# Modelling a minibinder against a Nocardia DUF3558 domain-containing protein

Target, the DUF3558 domain-containing protein: MVATSLIACGANNNEMPRSPVTLWNPCTEISDDVLQSVGLRPATEDSGITRPLHSRQEICRWDAPRYAYTVTVYSTAETVTETELEPTLVEFQDVTLAERAGRQFRIAGDSKPFGCNVVFAAEQGGFQIRVFIDPSLVERENPCQRLDLVSRSIVPILPR

Starting binder, 87 residues: MDDLEDLYEDLEDLYEDVEERIDELDLEELSEFAERFEDRAHEFFERLSSDYDGDDPRAQALKYQLNRYRNNLYEYIQDYRFSDDDD

The site lay on a set of target strands bearing R61, Y74, R130 and F132, bordered by loops that included I49, H54, Y67 and D134. The starting binder met it mainly through its third helix. All structures and binding outcomes below were computed, and none was measured.

## Candidate 1

With E changed to K at position 75, the modelled interface deteriorated sharply. Binder E75, in the third helix, had packed against target I59 and formed a salt bridge with target R61. Lysine yielded no reliable pose, plausibly because it set one positive charge against another.

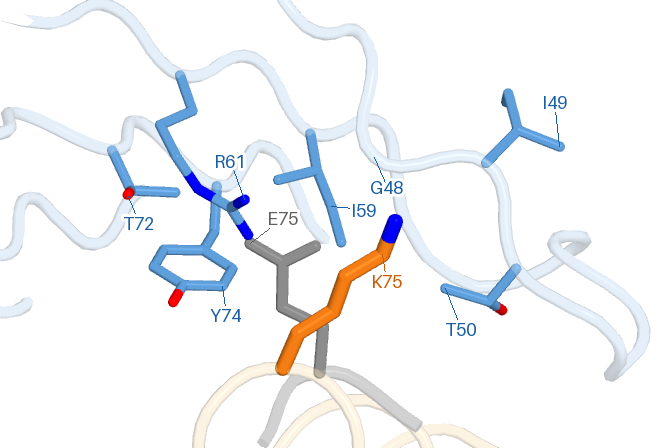
E to K at position 75 near target I59 and R61, with the old side chain gray, the new one orange and target residues blue. Here and below, any dashes link polar atoms that lie close in one sampled model; the text counts only contacts that most of the models share.

## Candidate 2

This candidate combined Y to F at position 64, R to N at 70 and E to R at 75. The modelled interface again deteriorated greatly, and no placement was convincing. Binder Y64 had rested on target Y67, while binder R70 had grazed target F132 and P135. The repeated charge reversal at 75 was a likely contributor, though not isolated here.

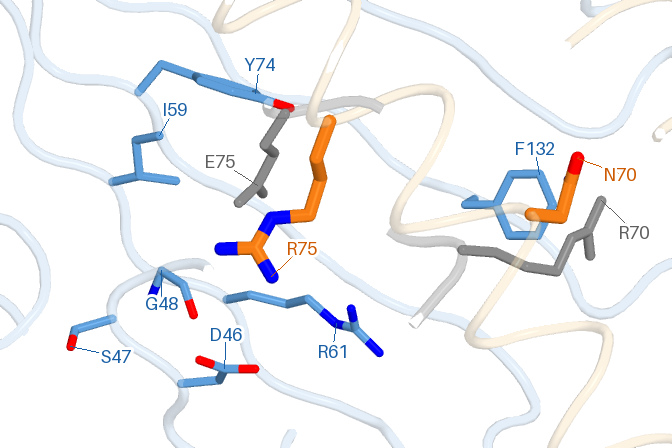
E to R at position 75 and R to N at 70, with target I59, R61 and F132.

## Candidate 3

Changing E to M at position 28, H to Y at 42 and N to M at 67 improved the modelled interface greatly. None of the original residues had held a steady contact. Binder Y42, in the second helix, now packed against target F114 and P135, nonpolar rings suited to an aromatic partner. Binder M67 brushed target Y67, T70 and F132, while M28 made no lasting contact.

Binder R70 also gained a hydrogen bond to the target's I133 backbone, and binder N71 gained one to target T70. Credit could not be divided among the changes, and all three were carried forward as the current lead.

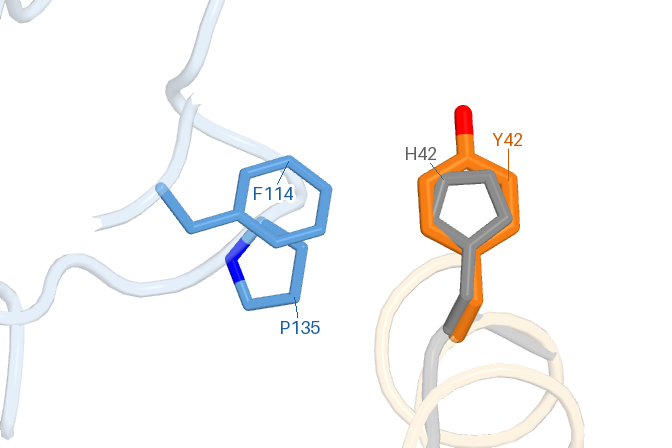
H to Y at position 42 beside target F114 and P135, with the old binder laid onto the new pose.

## Candidate 4

The modelled interface deteriorated when R became E at position 70. In the current lead, this third-helix arginine lay against target F132 and P135 and bonded to the I133 backbone. Glutamate kept only F132, probably because it is shorter and cannot donate a hydrogen bond to a backbone carbonyl.

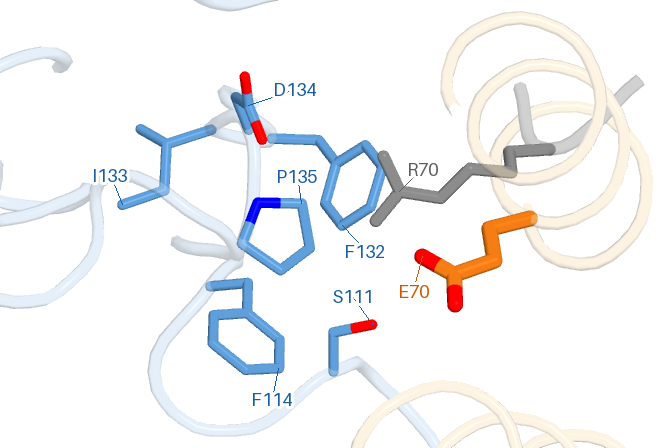
R to E at position 70, with target F132, I133 and P135.

## Candidate 5

F to H at position 45 caused a large deterioration in the modelled interface. Binder F45, in the second helix, had packed on target P135. Histidine still did so and added target S136, but binder R70 lost its backbone bond. A smaller, more polar ring may have suited the proline less well.

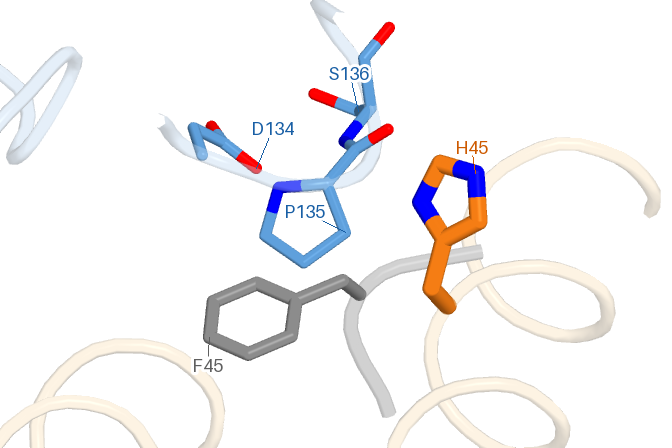
F to H at position 45, with target D134, P135 and S136.

## Candidate 6

After Q to N at position 78, the modelled interface deteriorated markedly. Binder Q78, late in the third helix, had packed on target Y74 and hydrogen-bonded to target Q128. Asparagine bonded to that tyrosine instead, apparently too short to reach Q128. Binder Y42 and R70 also lost contact with target P135.

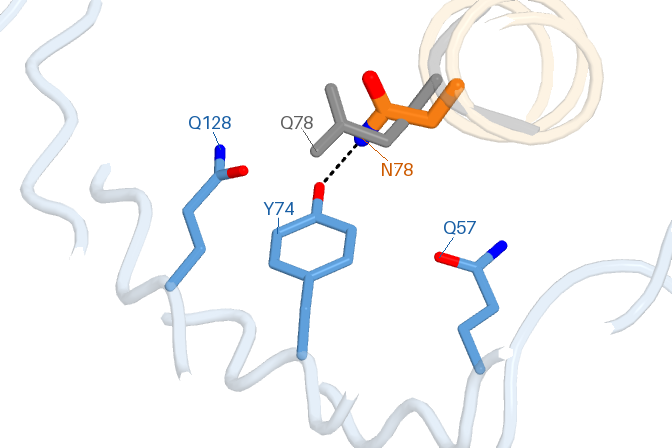
Q to N at position 78, with target Y74 and Q128.

## Candidate 7

M to R at position 67, R to E at 70 and F to L at 82 together made the modelled interface deteriorate substantially. Binder R67 gained hydrogen bonds to target T70 and the backbone of target Y67 and F132, but binder E70 lost the I133 bond. At binder position 82, leucine kept target E78 and traded Q57 for R56. The new bonds did not rescue the combination.

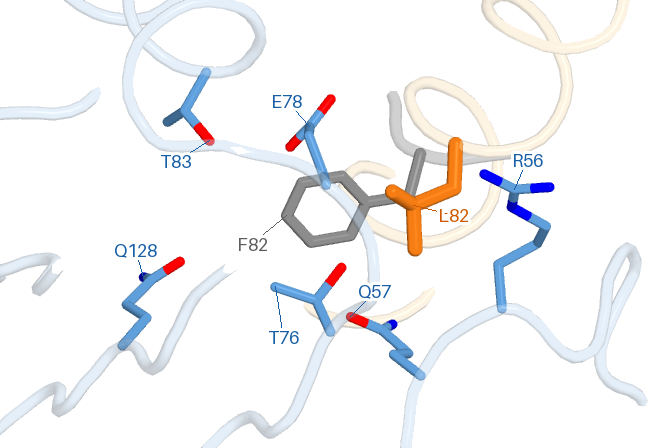
F to L at position 82, with target R56, Q57 and E78.

## Candidate 8

Y to I at position 76 led the modelled interface to deteriorate. Both side chains packed on target I49 from the third helix, but the pose shifted, and binder R68 lost its salt bridge to target D46. Tyrosine's bulk may have helped seat the helix.

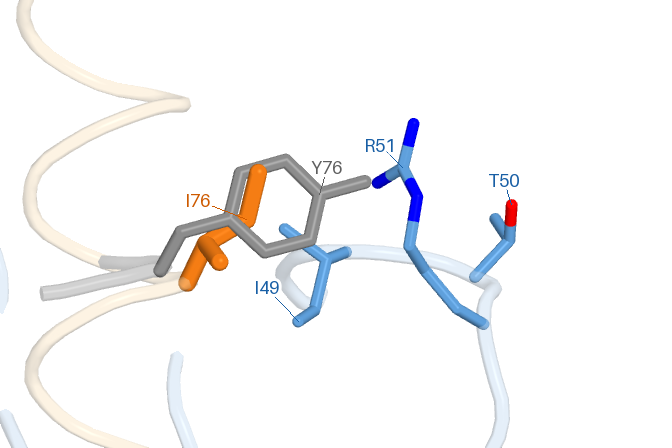
Y to I at position 76, with target I49 and R51.

## Candidate 9

The changes were E to W at position 38, S to H at 49 and Y to F at 76, and the modelled interface deteriorated steeply. Binder W38 lost glutamate's faint contact with target F114 and F132, while binder H49 settled against target S136. Binder F76 packed on target R51 in place of I49. No single cause could be separated.

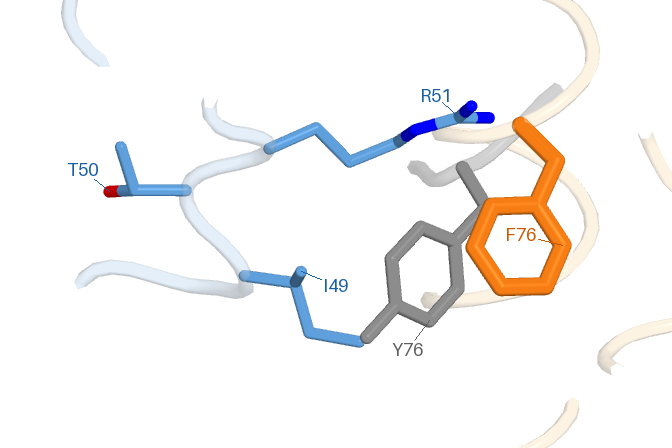
Y to F at position 76, with target I49 and R51.

## Candidate 10

A large deterioration of the modelled interface followed K to N at position 63. Early in the third helix, binder K63 had formed a salt bridge with target D134, packed on target Y67 and bonded to the target's R66 backbone. Asparagine kept only a hydrogen bond to D134, suggesting that both length and charge mattered.

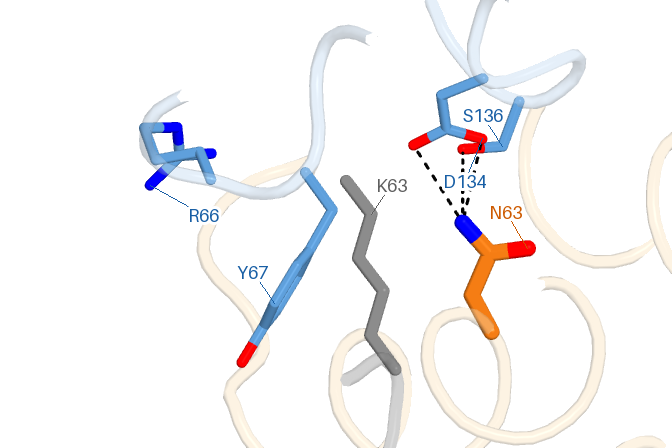
K to N at position 63, with target R66, Y67 and D134.

## Candidate 11

With E to I at position 38, the modelled interface deteriorated. The second-helix glutamate had only skimmed target F114 and F132, and isoleucine found no steady partner. Binder K63 and R70 lost their backbone bonds, for reasons the local contacts did not explain.

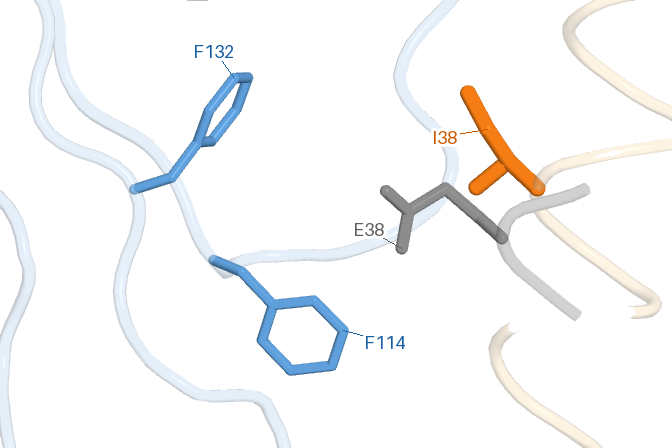
E to I at position 38, with target F114 and F132.

## Candidate 12

Y to S at position 42, Y to R at 76 and Y to F at 80 were introduced together. The modelled interface deteriorated severely, and the pose moved. Binder S42 lost the packing on target F114 and P135, while binder R76 left target I49 and sat near the like-charged target R51. Either could have contributed. Binder position 80 had no steady contact before or after.

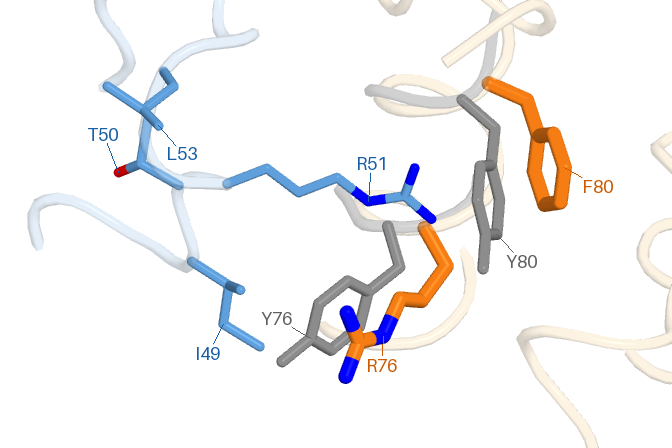
Y to R at position 76 and Y to F at 80, with target I49, R51 and L53.

## Candidate 13

On changing Y to V at position 76, the modelled interface deteriorated greatly. Valine still reached target I49, but binder Y42 and R70 lost target P135. The smaller valine fared worse than isoleucine had, consistent with a need for bulk here.

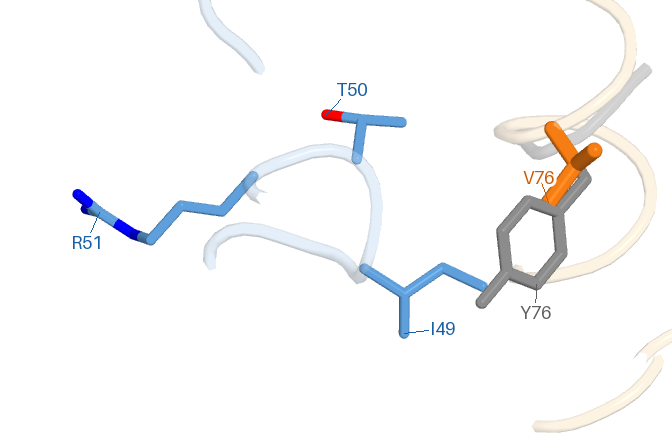
Y to V at position 76, with target I49 and R51.

## Candidate 14

Y to F at position 74 improved the modelled interface. The binder's third-helix tyrosine had packed on target Y74, I107 and R130 and hydrogen-bonded to target N117. Phenylalanine kept I107 and R130, gave up the others, and added target D110 and F132. Removing the hydroxyl may have let the ring settle better against the isoleucine and phenylalanine. Binder E46 also gained target S136, and binder F82 gained target T76. This became the current lead.

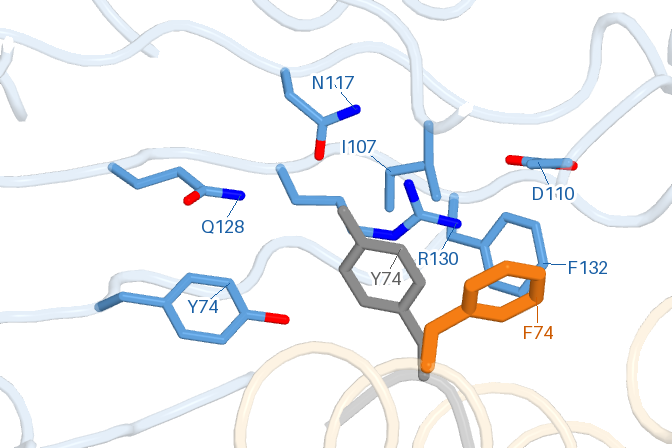
Y to F at position 74, with target I107, D110, N117, R130 and F132.

## Candidate 15

Combining R to E at position 70, Q to M at 78 and S to E at 83, this candidate saw the modelled interface deteriorate sharply. Binder M78 added packing on target L89, F105 and I107 but lost the Q128 hydrogen bond. Binder E70 again lost the I133 bond, and loop residue E83 only grazed target H54, where serine had packed. Methionine's own effect remained unresolved.

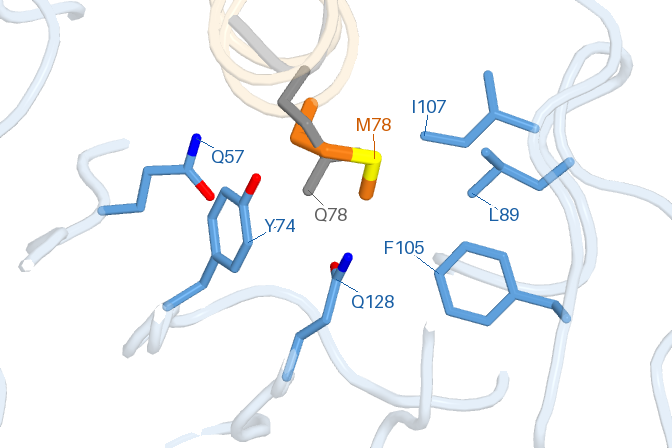
Q to M at position 78, with target Y74, L89, F105, I107 and Q128.

## Candidate 16

The modelled interface deteriorated heavily with F to I at position 82. At the end of the third helix, binder F82 had covered target Q57, T76 and E78. Isoleucine exchanged T76 for S55, and binder E35, F45 and E46 lost contacts farther away. A flat ring probably fitted this patch better than a branched chain.

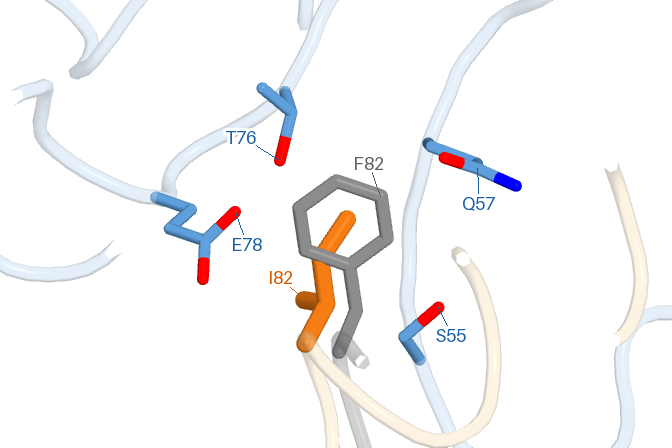
F to I at position 82, with target S55, Q57, T76 and E78.

## Candidate 17

G to E at position 54, R to E at 70 and F to I at 82 produced a large deterioration of the modelled interface. Binder loop position 54 only brushed target R66 either way. Binder E70 lacked the I133 bond, and binder I82 moved from target T76 toward R56. Both of these changes had already been unfavorable alone.

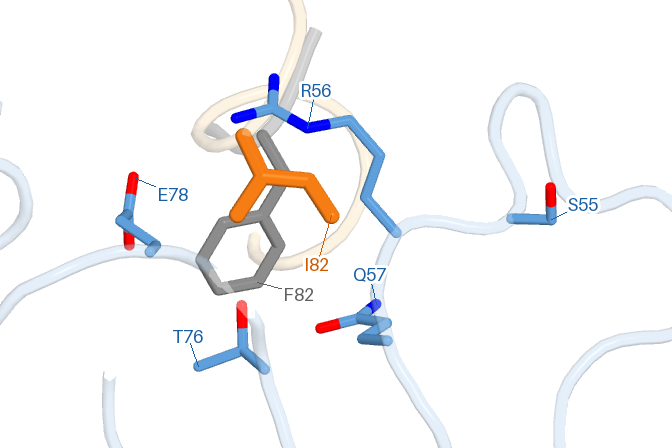
F to I at position 82, with target R56, Q57, T76 and E78.

## The overall best design

Candidate 14 was best, carrying M28, Y42, M67 and F74. Its modelled interface was confidently predicted and greatly improved over the start.

Final sequence: MDDLEDLYEDLEDLYEDVEERIDELDLMELSEFAERFEDRAYEFFERLSSDYDGDDPRAQALKYQLMRYRNNLFEYIQDYRFSDDDD

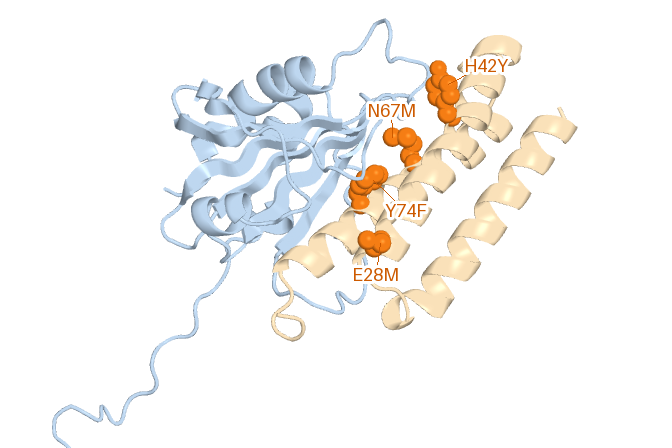
The final complex, with the target pale blue, the binder pale orange and side chains that differ from the start as orange spheres.

## What this target wants from a binder

The predictions favored a third helix with well-placed polar groups: binder K63 at target D134, R70 at the target's I133 backbone, E75 at target R61 and Q78 at target Q128. They also favored aromatic rings: binder F74 against target I107 and F132, Y76 on target I49, and F82 over target Q57, T76 and E78. From the second helix, binder F45 and Y42 covered target P135, although Y42 was never tested alone.

The models argued against reversing the charge at binder positions 70 or 75, shortening 63 or 78, shrinking the side chains at 76 or 82, and placing histidine at 45 or isoleucine at 38. Keeping a local contact was often not enough, since many unfavorable changes also loosened the binder's predicted hold around target I133 and P135.